# Antibody substitutions at the surface of a Bacteroidota HMA domain-containing protein

The binder covers a patch of β-strands, adjoining loops and a nearby helix on an HMA domain-containing protein from Bacteroidota. This surface mixes exposed backbone with nonpolar and charged side chains. The binder is an antibody Fv. Its complexes with the target are computed models, and every outcome is a prediction drawn from them, with nothing measured.

Target sequence: MTLRIKIKNCTDCKMSITKEPEAVEAFINSKEKIEVETNDQEDNISINIGKNEDGTIYVQIWDALKTEYVIYKDGKNLFEEYL

Starting design: VH: QVQLVQSGAEVKKPGASVKVSCKAFGYTITIVAMHWVRQAPGQGLEWVGWIFPASGRTNYAQKFQGRVTMTRDTSISTAYMELSRLRSDDTAVYYCARFSLLKGNTFIWGQGTMVTVSS VL: DIQMTQSPSSVSASVGDRVTIACRASESVGRYLNWYQQRPGKAPQLLIYAASSLQSGVPSRFSGSGSGTDFTLTINSLQPEDFATYYCQQTGSRGSTFGGGTKLEIK

A model of the two together, with the target as the first chain:
Amino acid sequence: MTLRIKIKNCTDCKMSITKEPEAVEAFINSKEKIEVETNDQEDNISINIGKNEDGTIYVQIWDALKTEYVIYKDGKNLFEEYL
Amino acid sequence: QVQLVQSGAEVKKPGASVKVSCKAFGYTITIVAMHWVRQAPGQGLEWVGWIFPASGRTNYAQKFQGRVTMTRDTSISTAYMELSRLRSDDTAVYYCARFSLLKGNTFIWGQGTMVTVSS
Amino acid sequence: DIQMTQSPSSVSASVGDRVTIACRASESVGRYLNWYQQRPGKAPQLLIYAASSLQSGVPSRFSGSGSGTDFTLTINSLQPEDFATYYCQQTGSRGSTFGGGTKLEIK
């Protein structure tokens, strides 16, 4: 069963996206969106939202039990080029 | 191929500071946190902290709060760890490391930098 | 910081023995648990990642098990080259902390 969670940056600033526990970070611009895709049950994905020191928003995405989820932007793995 | 290359060995006196560099090759340094780990002679592995190079956000082990500063210069793909107010028990090999995204959060390690603190 | 507790801190054993080393996390780390081997004078080398997956080139006499907070490393039929120090490492939290080590000595 595939679960998809869509997240859109509706702020006026760039937004940090962190994939955990791999500890990778990327940014999306205002009005951009990402899609978190996993075969896990929904309760294995945590989404934590906070502020960086410069006041911009970060979104931390975490699956403590597995590393099988992927974050897509515009249909491409947001972190693929750094694997 | 991903590779982390660290600065050379350092000898310091108690009370001084040391700054170790870690230059990244084969990837864009800004995507993944850089971890620092140390090992004193005859002792275990000890996690010091990490930095996200793009944002500059850091997380330090409680033991090192107040004495460690992690920074970076992304234009030269380099991360830094500075440890201040050195004492003899800070003598250790200091490693930078990043996670491999392919193998369940395994580290890709730098070669290590020996820091010796002696009177 | 997540505390990682290894036991025993040292063990004496003979070639051919089976040895089991335990690692406990102060809170759940899922399967994000690695095991390292360090021979005297050498850098640590990865043995097992994700609790039970053998790193390439590691002999099958090594195995890992567990999830959550309690993990074990087992060495079946101990060989002379296995006398070393073993560390667990959690990688399922914001830090990446290590156990205190288990020194495996020849009896």
């Amino acid at each position: 069963m595939t679960l998809r969670i869509k997240i859109k940056n509706c702020t006026d600033c760039k937004m940090s996206i962190t994939k955990e526990p791999e500890a990778v970070e990327a940014f999306i611009n205002s009005k951009e969106k990402i899609e978190v895709e996993t075969n896990d049950q929904e309760d294995n994905i945590s989404i934590n939202i906070g502020k960086n020191e410069d006041g911009t928003i970060y979104v931390q995405i975490w699956d403590a039990l597995k590393t099988e989820y992927v974050i897509y932007k515009d249909g491409k793995n947001l972190f693929e080029e750094y694997l | 191929q991903v590779q982390l290359v660290q600065s050379g060995a350092e000898v310091k006196k108690p009370g001084a500071s040391v700054k170790v560099s870690c230059k990244a090759f084969g990837y864009t340094i800004t995507i993944v946190a850089m971890h620092w780990v140390r090992q004193a002679p005859g002792q275990g592995l000890e996690w010091v902290g990490w930095i996200f190079p793009a944002s500059g956000r850091t997380n330090y082990a409680q033991k090192f709060q107040g004495r460690v500063t992690m920074t970076r210069d992304t234009s030269i793909s380099t991360a830094y760890m500075e440890l201040s107010r050195l004492r003899s028990d800070d003598t250790a090999v200091y490693y930078c490391a990043r996670f491999s995204l392919l193998k369940g959060n395994t580290f890709i390690w730098g070669q290590g930098t020996m820091v010796t603190v002696s009177s | 910081d997540i505390q990682m507790t290894q036991s025993p801190s040292s063990v004496s054993a003979s070639v051919g023995d089976r040895v089991t080393i335990a690692c406990r996390a102060s809170e759940s780390v899922g399967r994000y648990l690695n095991w390292y081997q360090q021979r005297p004078g050498k850098a640590p080398q990865l043995l097992i990642y994700a609790a039970s997956s053998l790193q390439s080139g590691v002999p099958s006499r090594f195995s890992g098990s567990g999830s959550g907070t309690d993990f074990t490393l087992t060495i079946n039929s101990l060989q002379p080259e296995d006398f070393a120090t073993y560390y667990c490492q959690q990688t399922g939290s914001r830090g990446s902390t290590f156990g205190g080590g288990t020194k495996l000595e020849i009896k």

Heavy- and light-chain residues carry the prefixes H: and L:, and target residues carry none. Numbering is sequential along each chain.

## 1. Lysine in place of H:Leu101

H:Leu101, in CDR-H3, rests against Glu22, Val24 and Tyr82. Lysine is predicted to boost binding and enters the running best. It contacts Tyr82 and Leu83, while L:Tyr32 loses its packing against Thr67. Lysine may suit this acidic neighbourhood by combining a hydrocarbon stem with a positive tip, although no salt bridge appears.

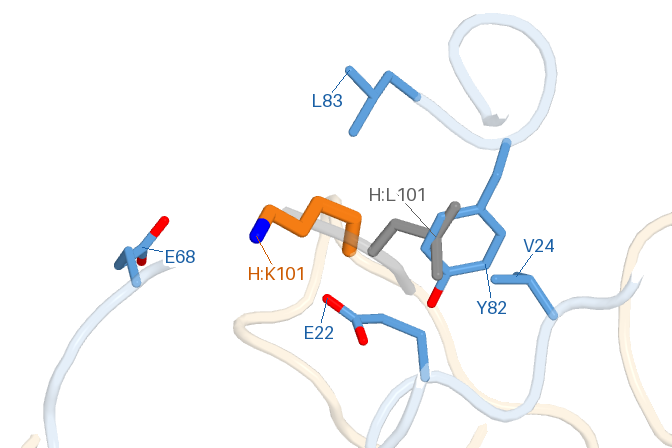
Lysine (orange) in place of H:Leu101 (gray), with target residues Glu22, Val24, Glu68, Tyr82 and Leu83 in blue. Each close-up shows one of several predicted models, with close polar atoms joined by dashes; a bond that most other predictions lack is treated as absent in the text.

## 2. Threonine in place of L:Gly30

L:Gly30, in CDR-L1, only grazes Leu65. The threonine variant is inferior by the score. Threonine meets Ala64, and H:Lys101 now lies near Lys19, so repulsion between like charges may contribute.

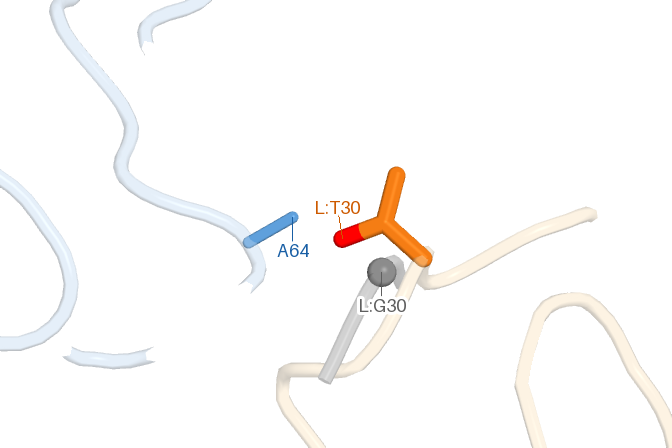
Threonine in place of L:Gly30 beside Ala64, with the old binder overlaid on the new pose.

## 3. Isoleucine in place of L:Gly30

The same glycine, at the fringe of Leu65, becomes isoleucine. Predicted binding is greatly reduced. Isoleucine contacts Ala64 and Leu65 and H:Ile31 gains packing against Glu25, but the backbone hydrogen bond from H:Ser55 to Glu25 disappears. Accommodating a branched side chain here may disturb the fit elsewhere.

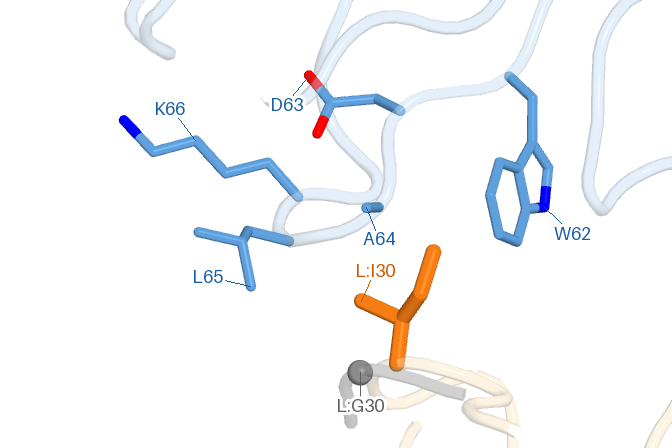
Isoleucine in place of L:Gly30, with Trp62, Ala64, Leu65 and Lys66.

## 4. Asparagine in place of H:Ser100

H:Ser100, in CDR-H3, makes marginal contact with Tyr82. Asparagine is superior by the score and joins H:Lys101 in the running best. Its contact with Tyr82 is just as marginal, so the contacts do not explain the gain.

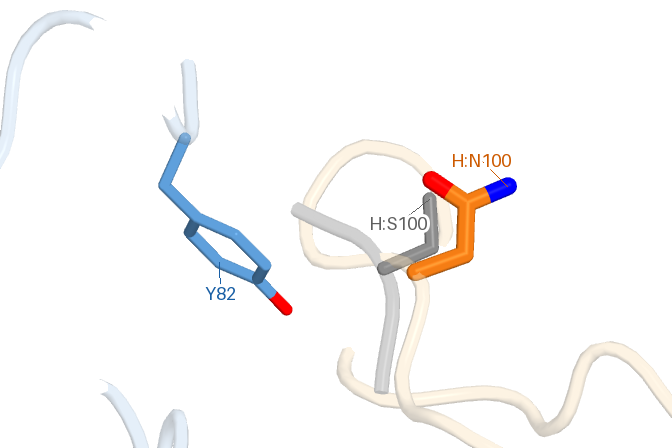
Asparagine in place of H:Ser100, beside Tyr82.

## 5. Threonine in place of L:Gly30, with H:Asn100 present

In the updated running best, L:Gly30 brushes Leu65 and Lys66. Threonine is again predicted to diminish binding. This time it lies against Leu65, and L:Tyr32 loses contact with Lys66. The agreement across backgrounds suggests that the loop benefits from glycine's small size or backbone freedom.

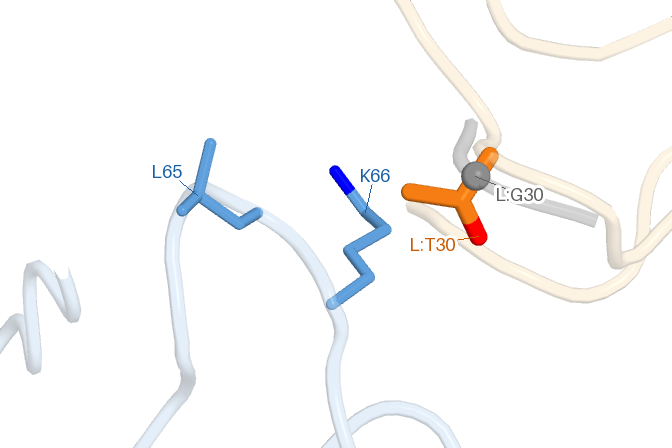
Threonine in place of L:Gly30, with Leu65 and Lys66.

## 6. Phenylalanine in place of H:Ile31

H:Ile31, in CDR-H1, touches Tyr82 and shares a backbone hydrogen bond with Glu25. With phenylalanine, predicted binding is reduced. The hydrogen bond survives, but the Tyr82 contact is lost, as are those of H:Val32 with Val24 and H:Phe99 with Glu22. The rigid ring probably fits less well and loosens the surrounding packing.

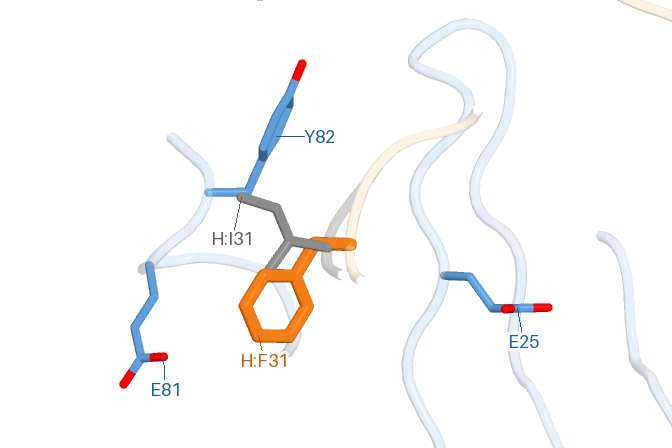
Phenylalanine in place of H:Ile31, with Glu25, Glu81 and Tyr82.

## 7. Phenylalanine in place of H:Ser55

H:Ser55, in CDR-H2, hydrogen-bonds to Glu25 through both backbone and hydroxyl. The substitution is predicted to diminish binding sharply. Phenylalanine reaches Phe27, Asn52 and Asp54 but forfeits those bonds. H:Arg57 trades its Thr18 hydrogen bond for a salt bridge with Glu25, and L:Arg94 meets Trp62. The added contacts apparently cannot replace serine's close polar fit to the carboxylate.

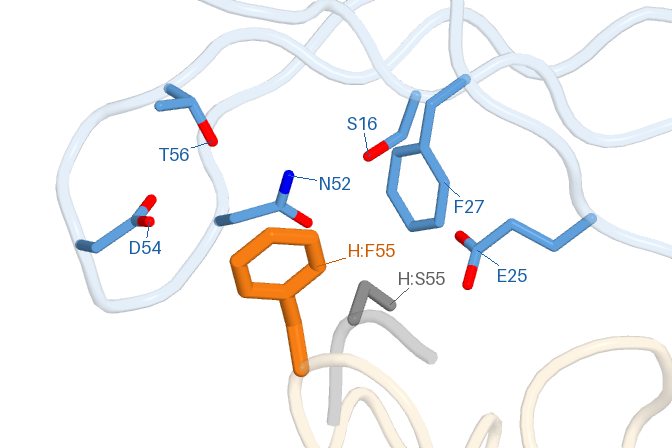
Phenylalanine in place of H:Ser55, with Glu25, Phe27, Asn52 and Asp54.

## 8. Leucine in place of H:Arg57

H:Arg57, also in CDR-H2, hydrogen-bonds to Thr18 and lies against Tyr58. Leucine is far inferior by the score. It keeps the Tyr58 contact, and H:Asn105 gains packing against Pro21, but the bond to Thr18 is gone. Arginine's positive, hydrogen-donating tip therefore seems to supply something that nonpolar contact cannot.

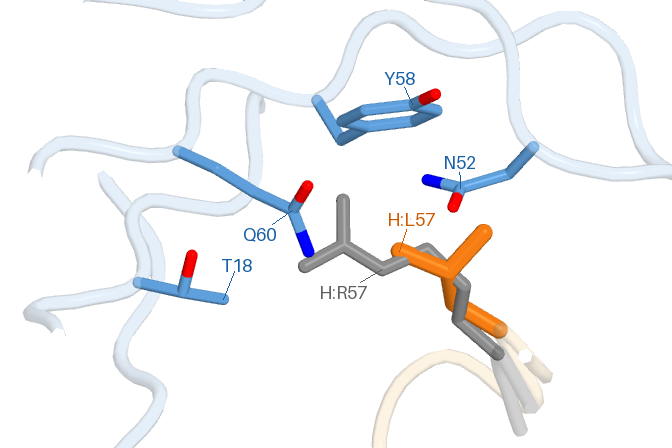
Leucine in place of H:Arg57, with Thr18, Asn52, Tyr58 and Gln60.

## 9. Alanine in place of H:Phe52

The CDR-H2 residue H:Phe52 spans Thr18, Ala23, Val24 and Glu25. On truncation to alanine, predicted binding is greatly reduced. Only a faint contact with Glu25 remains at this position. H:Phe99 leaves Ala23 and H:Asn105 loses its hydrogen bond to the Pro21 backbone, although H:Arg57 gains a salt bridge with Glu25. The broad ring likely seats the heavy chain on the strands.

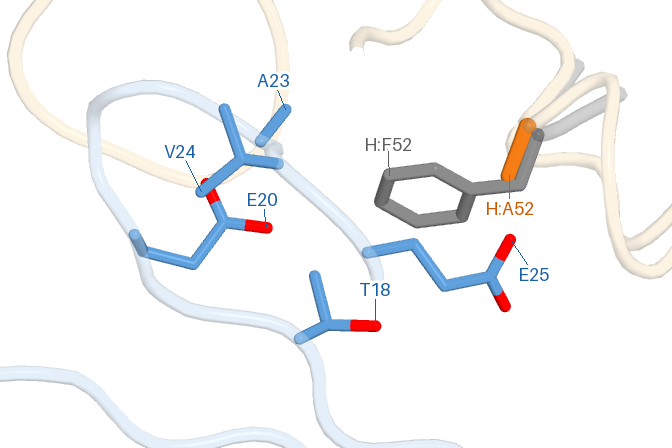
Alanine in place of H:Phe52, with Thr18, Ala23, Val24 and Glu25.

## 10. Methionine in place of H:Leu102

H:Leu102, in CDR-H3, has no persistent contact with the target. Predicted binding is essentially unchanged with methionine, and the running best keeps leucine. Methionine merely skims Leu83, consistent with a peripheral position that tolerates either nonpolar side chain.

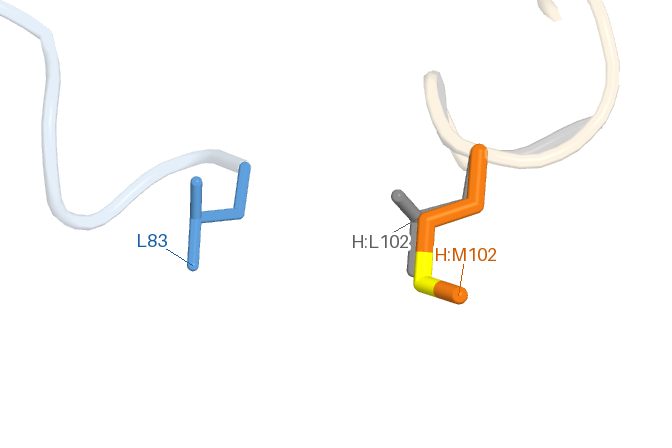
Methionine in place of H:Leu102, beside Leu83.

## 11. Glutamate in place of L:Tyr32

L:Tyr32, in CDR-L1, leans on Pro21 and Lys66, in separate target loops. The glutamate variant is far inferior by the score. It retains Pro21 but loses Lys66, despite their opposite charges. A carboxylate is probably a poor substitute for an aromatic face spanning these loops.

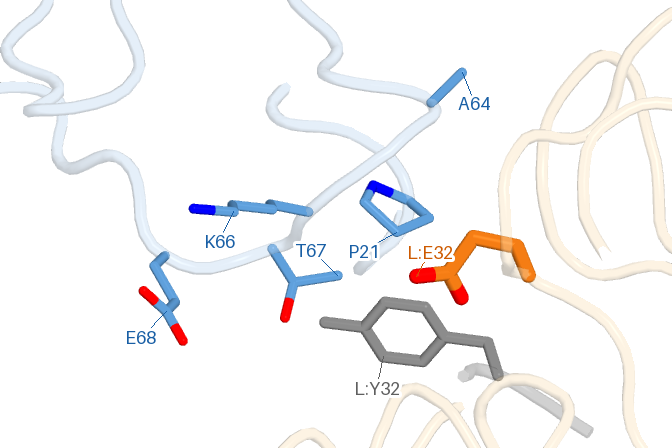
Glutamate in place of L:Tyr32, with Pro21, Ala64, Lys66 and Glu68.

## 12. Asparagine in place of H:Ala54

H:Ala54, in CDR-H2, sits against Phe27. Asparagine is predicted to diminish binding. It still touches Phe27, while L:Tyr32 parts from Lys66. The local contacts offer little explanation, though a larger, polar group may be awkward beside the ring.

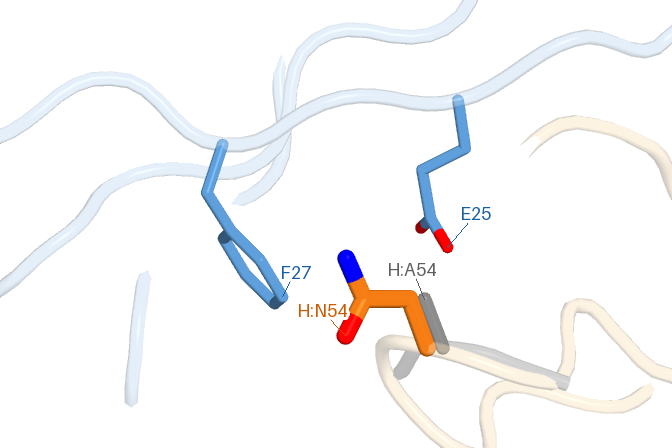
Asparagine in place of H:Ala54, with Glu25 and Phe27.

## 13. Glutamate in place of L:Val29

L:Val29, in CDR-L1, scarcely reaches Lys66. With glutamate, predicted binding is greatly reduced. The new residue only brushes Trp62 and Ala64, but the binder moves on the target. H:Val32 loses Val24, H:Asn105 loses Pro21 and L:Tyr32 loses Lys66, while H:Ser55 gains Phe27 and H:Arg57 pairs with Glu25. Valine may support the loop's shape in a way that a charged residue cannot.

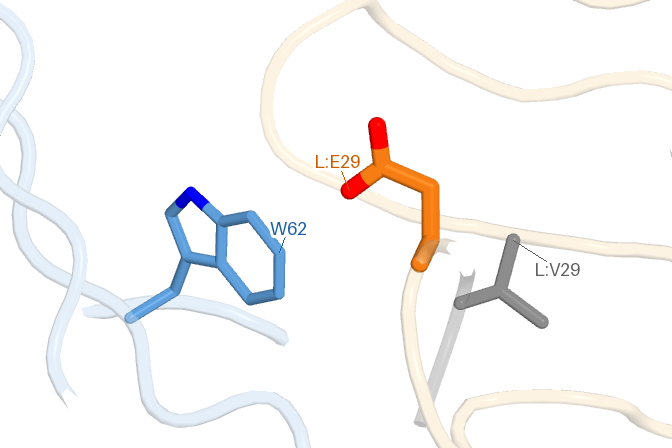
Glutamate in place of L:Val29 beside Trp62, with the old binder overlaid on the new pose.

## 14. Glutamate in place of H:Arg57

This trial reverses the charge of the residue that engages Thr18 and Tyr58. The substitution is predicted to diminish binding severely. The modelled complex is too uncertain for new contacts to be assigned. Loss of the hydrogen-bond donor, perhaps with repulsion from Glu25, is a plausible cause.

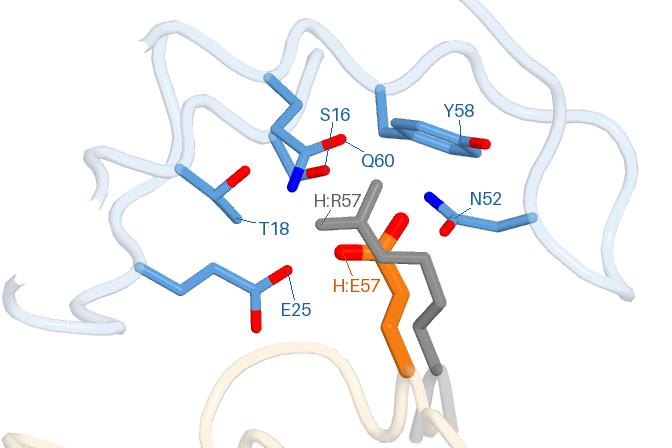
Glutamate in place of H:Arg57, overlaid on the earlier design's pose, with Thr18, Glu25 and Tyr58.

## 15. Asparagine in place of L:Gly92

L:Gly92, in CDR-L3, lightly touches Pro21 and Lys66. Asparagine is inferior by the score. It rests against Ala64 and hydrogen-bonds to that residue's backbone, but L:Tyr32 loses Lys66. The new side chain may gain its contacts at the expense of the tyrosine's fit.

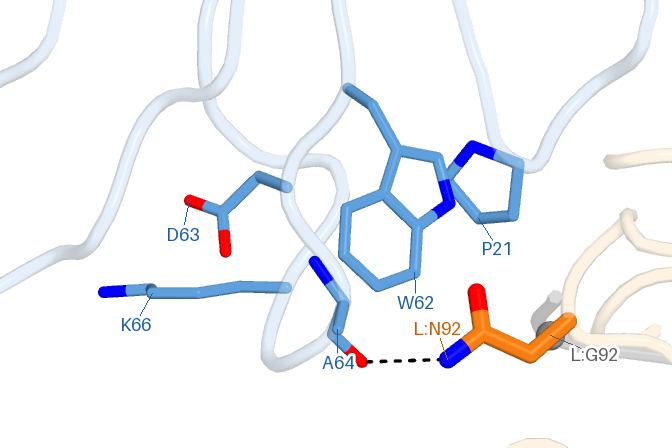
Asparagine in place of L:Gly92, with Pro21, Trp62, Ala64 and Lys66.

## 16. Glycine in place of L:Tyr32

Glycine removes the side chain that meets Pro21 and Lys66. Predicted binding is sharply reduced. The binder settles differently, with a backbone hydrogen bond between glycine and Ala64, L:Arg31 against Leu65, H:Ser55 against Phe27 and H:Arg57 paired with Glu25. Hydrogen bonds from the H:Ser55 backbone to Glu25 and from H:Asn105 to Pro21 are lost. As with glutamate, the missing ring is the likely cause.

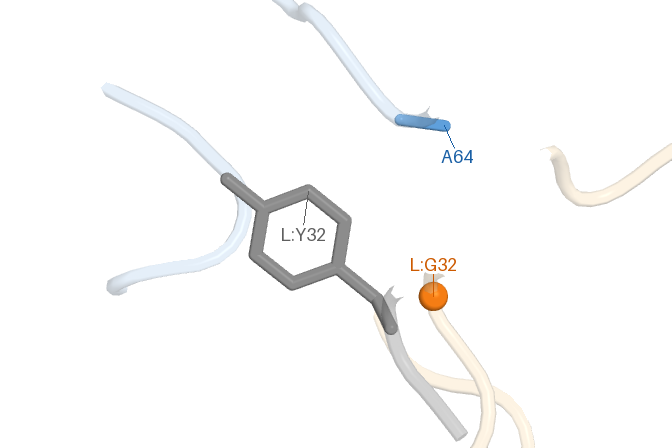
Glycine in place of L:Tyr32 beside Ala64, with the old binder overlaid on the new pose.

## 17. Glycine in place of H:Ala54

Here the alanine that touches Phe27 loses its methyl group. Predicted binding is improved, and glycine passes into the running best. It only grazes Glu25 and Phe27, so added contact is not the explanation. Taken with the asparagine result, this suggests that the loop prefers minimal bulk or a backbone conformation that glycine adopts easily.

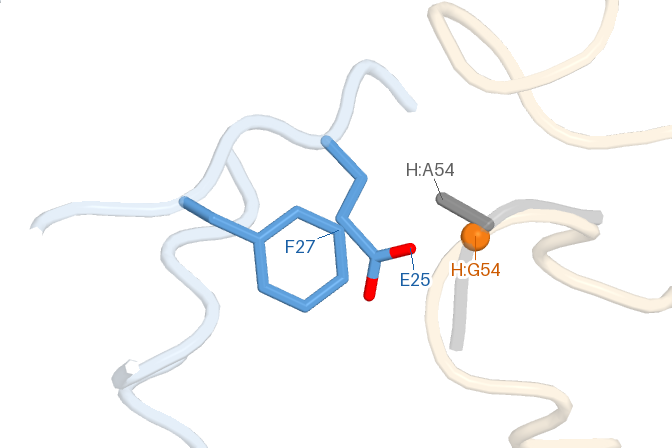
Glycine in place of H:Ala54, with Glu25 and Phe27.

## 18. Aspartate in place of H:Arg57

H:Arg57 still bonds to Thr18 and touches Tyr58 in the running best. Aspartate is far inferior by the score, and arginine stays. No reliable placement of the variant emerges. Like leucine and glutamate, aspartate lacks arginine's reach, positive charge and donor groups, which may account for their shared outcome.

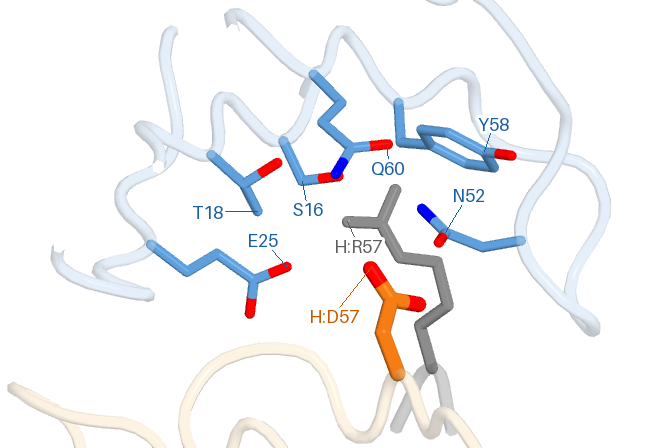
Aspartate in place of H:Arg57, overlaid on the earlier design's pose, with Thr18, Glu25 and Tyr58.

## The overall design and the target's preferences

The best design carries lysine in place of H:Leu101, asparagine in place of H:Ser100 and glycine in place of H:Ala54. It is far superior to the start by the score, and its interface is modelled with confidence.

Final design: VH: QVQLVQSGAEVKKPGASVKVSCKAFGYTITIVAMHWVRQAPGQGLEWVGWIFPGSGRTNYAQKFQGRVTMTRDTSISTAYMELSRLRSDDTAVYYCARFNKLKGNTFIWGQGTMVTVSS VL: DIQMTQSPSSVSASVGDRVTIACRASESVGRYLNWYQQRPGKAPQLLIYAASSLQSGVPSRFSGSGSGTDFTLTINSLQPEDFATYYCQQTGSRGSTFGGGTKLEIK

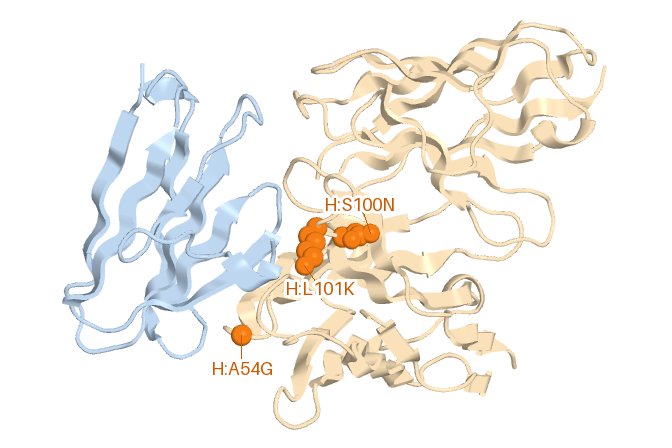
The final complex, with the target pale blue, the binder pale orange and the side chains that differ from the start as orange spheres.

The predictions favor a binder that pairs with the exposed strand from Ala23 to Glu25, here through the backbones of H:Ala33 and H:Ile31. CDR-H2 surrounds that pairing with an aromatic ring at H:Phe52, a small hydrogen-bond donor for Glu25 at H:Ser55, and a long, positive donor for Thr18 at H:Arg57. Toward the target's loops, the ring of L:Tyr32 spans Pro21 and Lys66, with H:Asn105 bonding to the Pro21 backbone and H:Phe99 covering Glu22 and Ala23. Near Tyr82, H:Lys101 is preferred to leucine, H:Asn100 to serine and H:Ile31 to phenylalanine.

The predictions also favor leaving H:Gly54, L:Gly30 and L:Gly92 without side chains. They disfavor acidic replacements for H:Arg57, L:Val29 and L:Tyr32, a purely nonpolar replacement for H:Arg57, a bulky ring in place of H:Ser55, and loss of the rings of H:Phe52 or L:Tyr32. On this surface, an added contact is not expected to help if it displaces the hydrogen bonds and aromatic packing already present.